# Shaping a minibinder against Alteromonas cytochrome c

The target was cytochrome c from Alteromonas: MEIASSPAQPVEVTLAKSLTVNPRDVLTRYGCQGCHQVQGAGGTLGPSLDNVISEKGRAFFLRKVKEPQFNNSSSTMPQMPITDDELEALAEFLSSI

The starting minibinder was: SYRAILRIFVRMSPSELDDLERILRRMMYEPGGYPTAAVLLHLLYRARRIRENGEPPPEAEDF

A model of the two together, with the target as the first chain:
């Protein structure tokens, strides 16, 4: 039985686009390592990102970047103009390290 | 160091901090401006916390 419908689901399109985004360029573009360490490189104003996915979960990470005050109204992490594709690529990278 | 910058921001007037925040937010939407603007916005927000609450800045912020 063939899979129905030729139009791709939005999730599949987002995943495909995220695989073409370089996550290290995303870290540089948005200045994440100004405050965060990634694999031993970066600042210490915020916590290291190496274990954020394993410790807090992917859903938490995605929301924290989009909505930095959602879990702490006093957070000083600035909101970034990051796209869904860029954020997904970053989450996949942080999951793999 | 960020402590020197924070000390400067804490002494700035509220209207000067508002103007600086506007500039830094604009920079975050421009290519090449994000690394500096993000750190400075973080420190600006910390400076406002110190002025509002009288609390010393934390060494690192938790998630």
């Amino acid at each position: 039985m063939e899979i129905a419908s030729s139009p791709a689901q939005p999730v599949e399109v987002t995943l495909a686009k995220s695989l073409t985004v370089n996550p290290r360029d995303v870290l540089t573009r948005y200045g994440c390592q100004g405050c965060h360490q990634v694999q031993g490189a970066g600042g210490t104003l915020g916590p290291s990102l190496d274990n954020v996915i394993s410790e807090k979960g992917r859903a938490f990470f995605l929301r924290k970047v989009k909505e930095p005050q959602f879990n702490n109204s006093s957070s000083t992490m600035p909101q970034m103009p990051i796209t869904d594709d860029e954020l997904e690529a970053l989450a996949e990278f942080l999951s793999s390290i | 160091s960020y402590r020197a910058i924070l000390r400067i921001f804490v002494r700035m007037s509220p209207s000067e901090l508002d103007d600086l925040e506007r500039i830094l937010r604009r920079m975050m939407y421009e290519p090449g401006g994000y690394p500096t603007a993000a750190v400075l916005l973080h420190l600006l927000y910390r400076a406002r916390r110190i002025r509002e609450n009288g609390e010393p800045p934390p060494e690192a912020e938790d998630f």

Nothing here was measured in a lab: the structures and the effects on binding are all computed predictions.

## The binder's tail and its partners in the helices

Round 1 tried L41A/F63L, and the modelled interface deteriorated. The binder's L41, in helix 3, had rested on target P78, while its terminal F63 had nestled among target P47, L49, V52, K56 and F60. Both substitutions removed nonpolar bulk, a plausible cost, but the variant could not be placed reliably on the target.

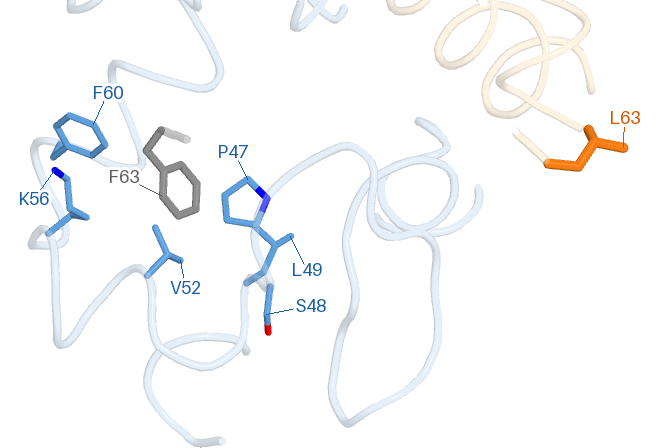
F63L laid onto the earlier pose near target P47, L49, V52 and F60, with the old side chain gray, the new one orange and target residues blue. In every panel, a dashed line is a polar contact in that particular model; the text follows the consensus of the predictions, so the two can differ.

With V39A/F63L in round 2, the modelled interface also deteriorated, leaving no dependable pose. Binder V39 had lain against target G34, and alanine may have been too short to reach a residue with no side chain. F63L was the common suspect in both rounds, though it was never tested alone.

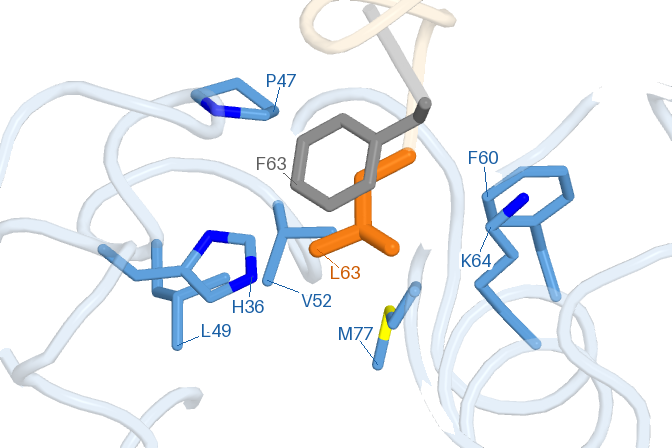
F63L among target H36, L49, V52, F60 and M77.

Round 3 combined Y2K/E61R/F63A, and again the modelled interface deteriorated. Binder Y2, in helix 1, had touched target L45, and binder E61 had hydrogen-bonded to target S75, T76 and the backbone of L45. Removing two rings and reversing a charge could each have hurt, but the new contacts were too uncertain to tell.

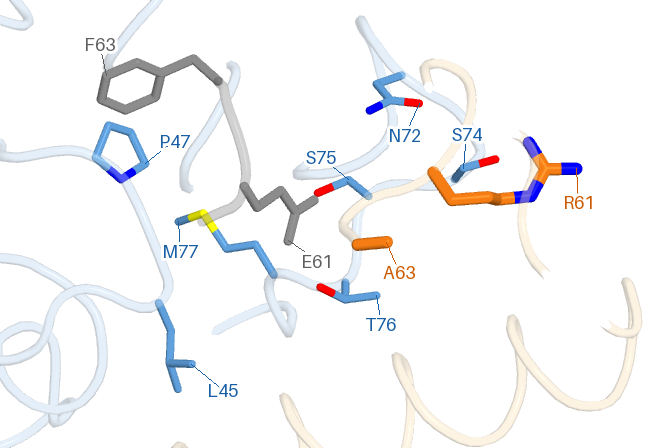
F63A and E61R laid onto the earlier pose near target L45, P47, S75 and T76.

P35E/A60M, in round 4, left the modelled interface about level. In helix 3, binder E35 kept the proline's contact with target G31 and added G34. In the tail, M60 reached target P47, whereas alanine had only grazed T44 and L45. Binder F63 traded target K56 for H36, F61 and K64. The extra contacts brought no clear benefit, and the starting sequence remained the working design.

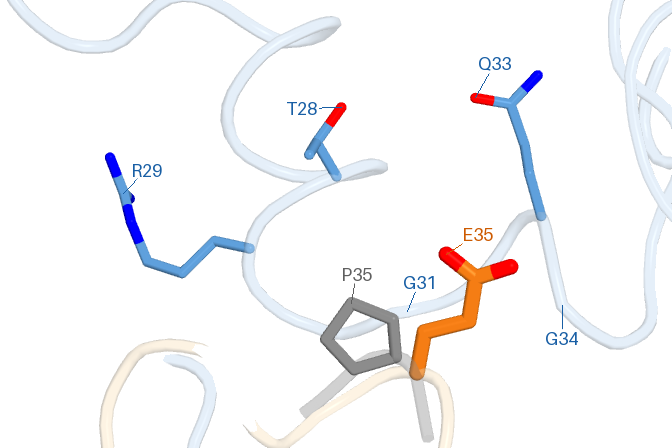
P35E beside target T28, G31 and G34.

## Helices 2 and 3 along the target's S73–P81 loop

Round 5 introduced M28I/L41D, and the modelled interface deteriorated. Binder M28, in helix 2, had met target M80, and binder L41 had covered target P78. No trustworthy pose emerged. Burying a charged aspartate against proline would probably be costly, although the branched isoleucine may also have fitted poorly.

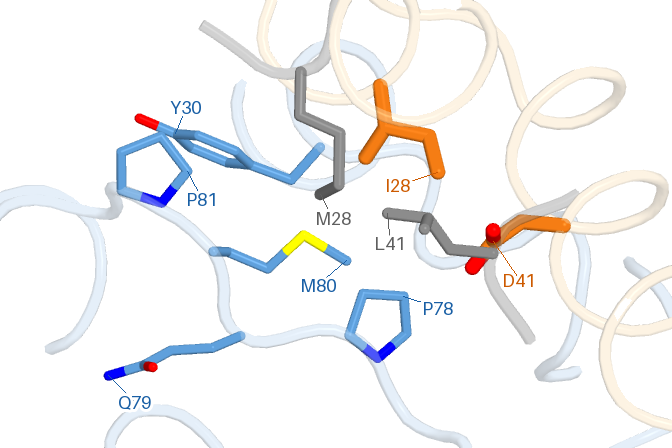
M28I and L41D near target P78, M80 and P81.

Under V39I/H42Y/A60E in round 6, the modelled interface deteriorated and the binder's placement became uncertain. Binder H42 had fitted against target C35, L45 and T76, hydrogen-bonding to the last. A longer tyrosine might not reproduce that geometry, but added bulk beside target G34 or the new charge in the tail could also have contributed.

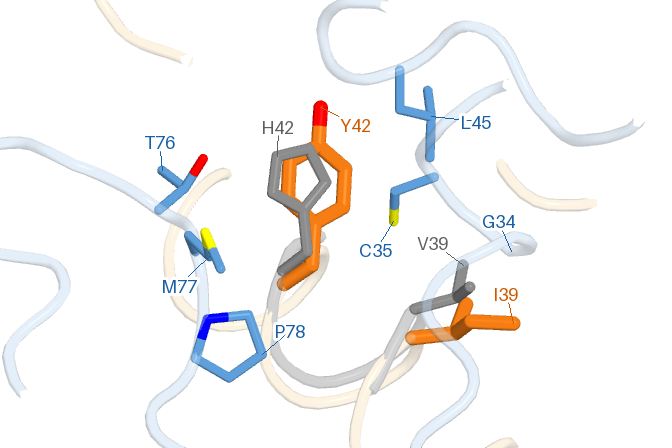
H42Y and V39I near target G34, C35, L45 and T76.

Round 7 made a single substitution, R49T, and the modelled interface deteriorated. From helix 3, the binder's arginine had leaned on target S74 and hydrogen-bonded to the backbone of S73 and S74. Threonine gave no convincing pose, perhaps because it was too short to reach that loop.

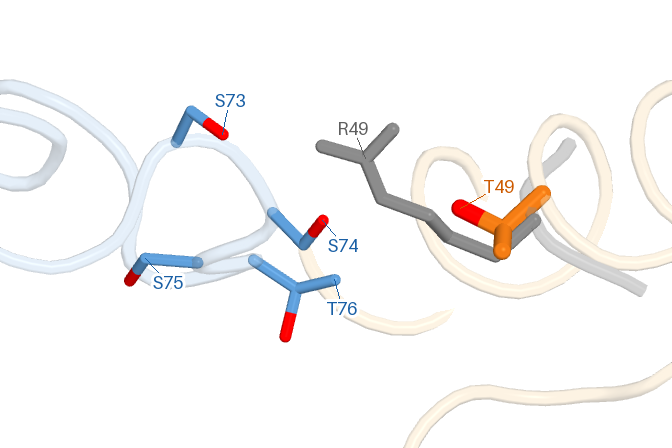
R49T beside target S73, S74, S75 and T76.

After Y2H/R49E in round 8, the modelled interface likewise deteriorated, with no reliable pose. Glutamate cannot donate hydrogen bonds to backbone carbonyls as arginine can, and histidine offers target L45 a smaller, more polar ring. Either change could have mattered.

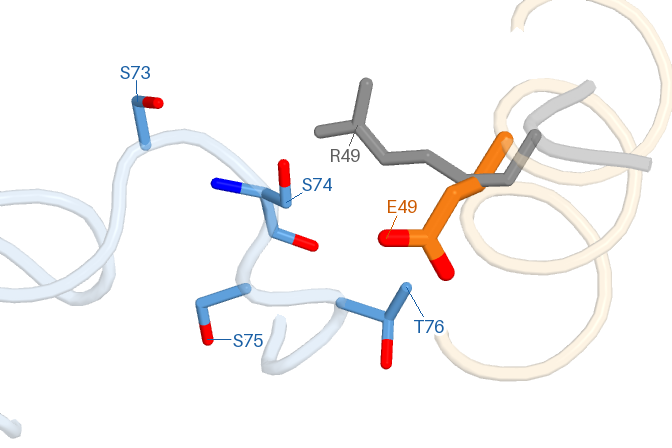
R49E near the target loop from S73 to T76.

Round 9 tested Y29R, and the modelled interface improved greatly. The binder's new arginine in helix 2 lay against target P81, just as the tyrosine had. Elsewhere, binder P35 left target G31 and binder F63 left target K56. Arginine can pack with its long stem while keeping its charged tip in water, but the contacts did not explain so large a gain. This variant became the working design.

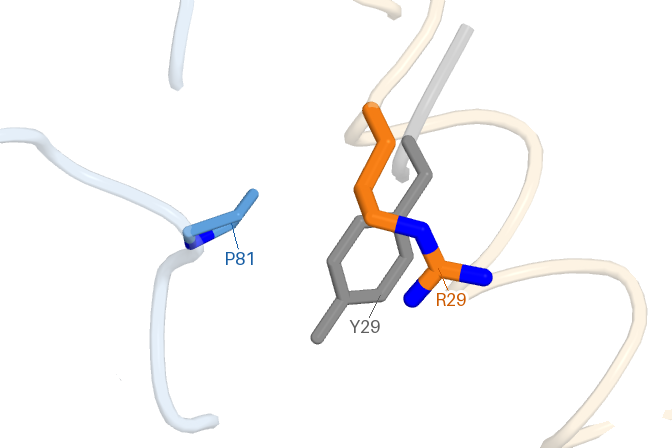
Y29R next to target P81.

## Around the turn into helix 3

P35E returned by itself in round 10, and the modelled interface deteriorated sharply. The binder's proline had now been touching target T28, whereas glutamate met G31 and G34. Binder M28 gained target P78 and binder Y34 gained target R29 and Y30, but the binder's own R29 lost target P81. Given the neutral result in round 4, the glutamate's effect seemed to depend on the surrounding sequence.

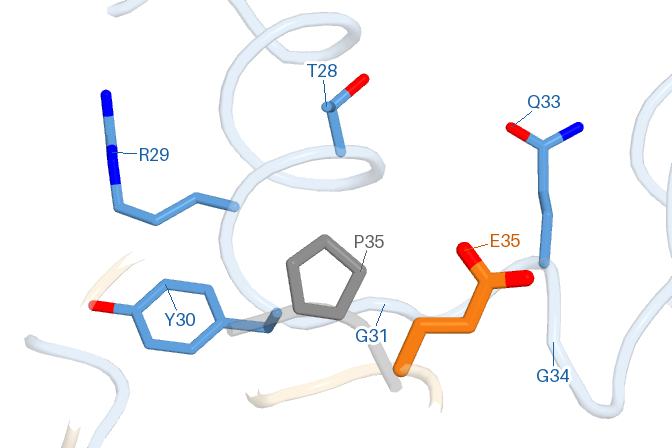
P35E alongside target T28, Y30, G31 and G34.

Round 11 paired R29M/F63A, and the modelled interface deteriorated severely. Binder R29 had contacted target P81, and binder F63 had sat among target P47, L49, V52, F60 and K64. Alanine could hardly fill that largely nonpolar pocket, though with two substitutions and no credible pose, the blame could not be divided.

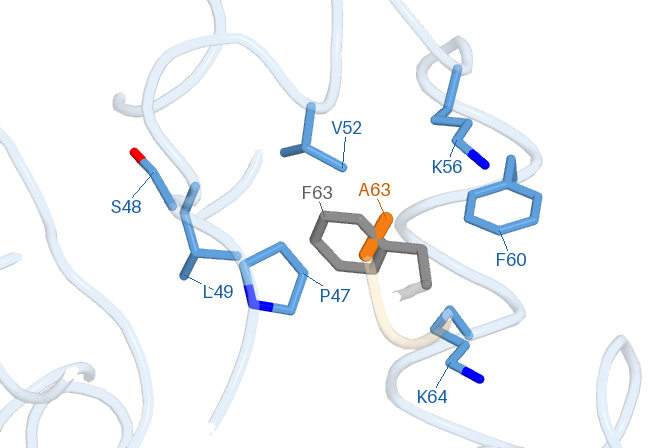
F63A amid target P47, L49, V52, F60 and K64.

With G32Y/H42W/Y45H in round 12, the modelled interface deteriorated by a wide margin. Binder G32, in the turn, had only brushed target R29. Binder H42 had touched target L45 and hydrogen-bonded to T76, while binder Y45 had spanned target T76 and P78. The variant found no clear placement. As in round 6, a larger ring at position 42 may have crowded the site.

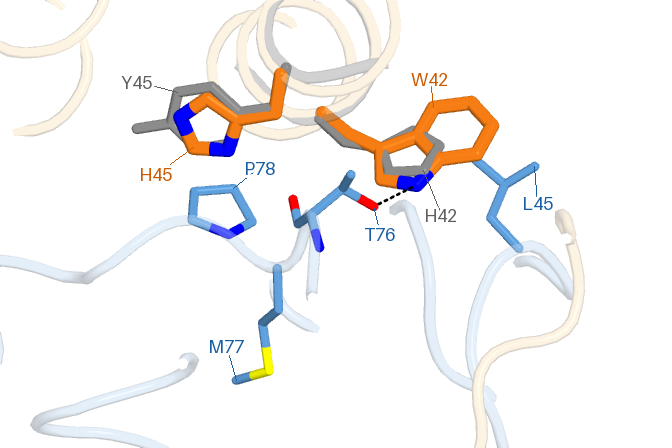
H42W and Y45H near target L45, T76 and P78.

Y34A, in round 13, left the modelled interface essentially unchanged. The binder's tyrosine had merely skimmed target R29, and alanine settled against Y30. Binder P35 regained target G31, and binder R49 swapped a hydrogen bond with target S74 for one with the S73 backbone. The ring appeared dispensable, but the substitution was not kept in this round.

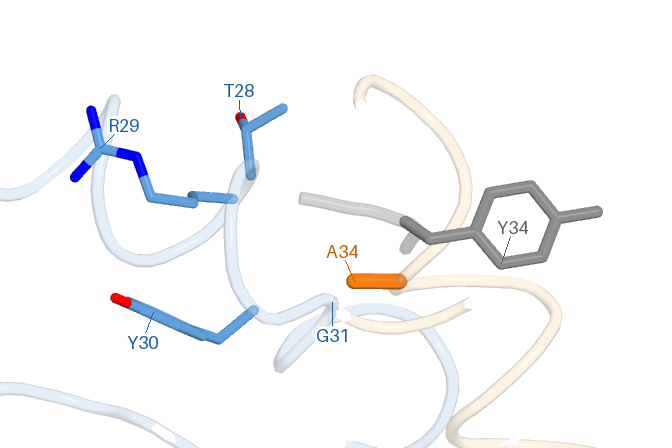
Y34A beside target R29 and Y30.

## Both ends of helix 3 and the loop beyond

Round 14 brought R49F/P56D, and the modelled interface improved. Binder F49 still lay against target S74, though without arginine's hydrogen bond, and binder F63 lost target P47. Neither proline nor aspartate at loop position 56 held a lasting target contact. Set beside the threonine and glutamate variants, this suggested that position 49 needed reach and packing surface more than a hydrogen bond, although P56D may have contributed. Both substitutions entered the working design.

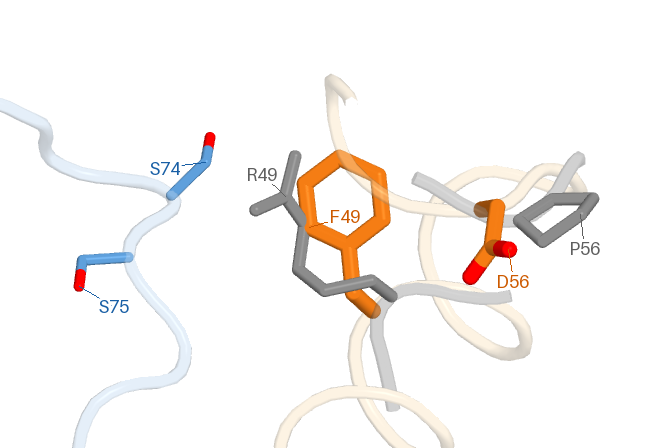
R49F and P56D, with target S74 and S75.

When round 15 combined Y34A/P35E/A38V, the modelled interface improved again. Binder position 34 exchanged its faint touch on target R29 for packing against Y30, and position 35 moved from target T28 to G34. Binder V38 sat on target G31, as alanine had, and binder V39 gained target L45. Earlier, Y34A alone had been neutral and P35E alone very damaging. The larger valine or the loss of the tyrosine may have helped the helix settle, though the background had also changed. All three were carried forward.

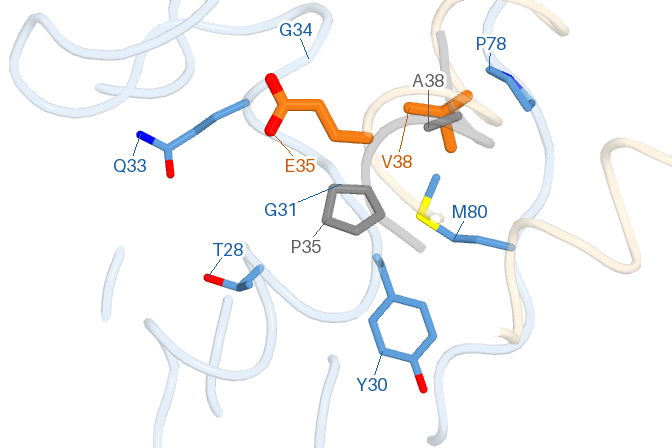
A38V and P35E near target Y30, G31, G34 and P78.

Round 16 tried E55K/E59D, and the modelled interface held steady. Neither binder loop position made a persistent target contact before or after, which probably explained why even a charge reversal mattered so little. The working design stayed as it was.

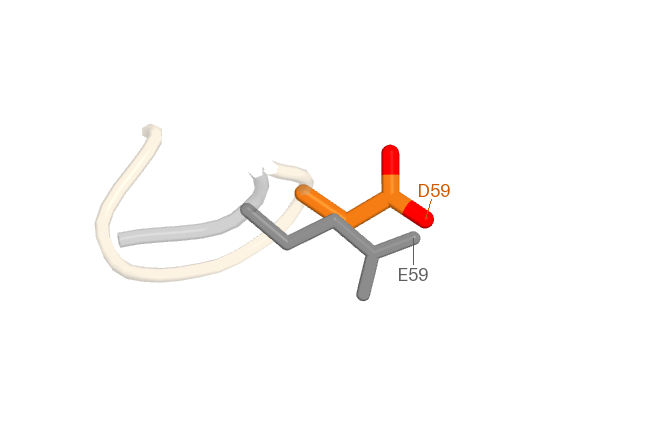
E59D, with no target residue near enough to draw.

E35K, in round 17, made no appreciable difference to the modelled interface and was not adopted. The binder's lysine rested on target G34 as glutamate had, suggesting that this contact did not depend on the sign of the charge.

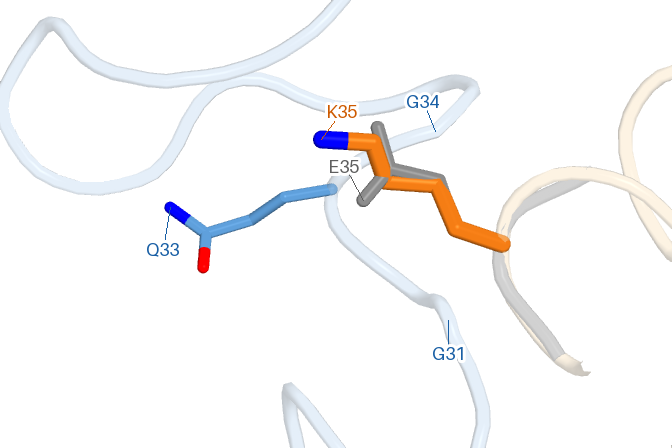
E35K beside target G31, Q33 and G34.

## The interface as a whole

The best design came from round 15 and carried Y29R/Y34A/P35E/A38V/R49F/P56D. Its modelled interface was confidently predicted and greatly improved over the start.

Its sequence was: SYRAILRIFVRMSPSELDDLERILRRMMREPGGAETAVVLLHLLYRARFIRENGEDPPEAEDF

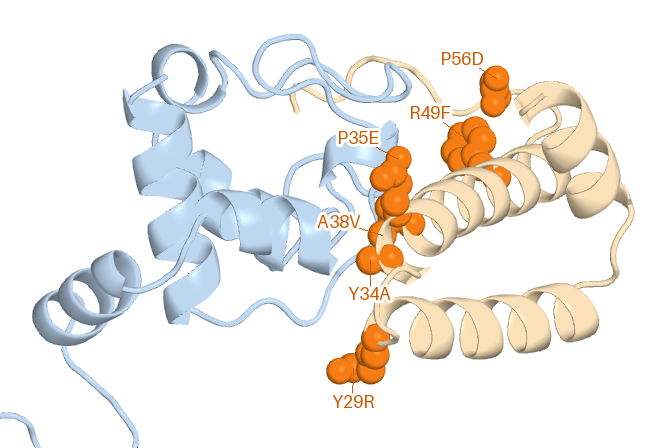
The final complex, with the target pale blue, the binder pale orange and side chains that differ from the start as orange spheres.

The predictions favored a binder whose helix 3 lay along the target's S74–P78 stretch. That meant a nonpolar L41 on target P78, a hydrogen-bonding H42 at target T76 with binder Y45 and R46 alongside, and a large side chain such as phenylalanine or arginine at position 49. Compact nonpolar V38 and V39 covered target G31 and G34. On helix 2, M28 met target M80 and P81, and arginine at position 29 gave the only gain traced to a single substitution.

In the tail, the predictions favored an aromatic F63 in the pocket lined by target H36, L49, V52, F60, F61, K64, V65 and M77. Beside it, the binder's acidic E61 and D62 formed salt bridges with target K64 and K56, respectively.

Binder positions 34, 55 and 59 tolerated the changes tried, while position 35 accepted either charge in a suitable background. The predictions disfavored threonine at binder position 49 and, on the evidence of combined substitutions only, glutamate there, a smaller residue at 63, a small or charged residue at 41 and a larger ring at 42.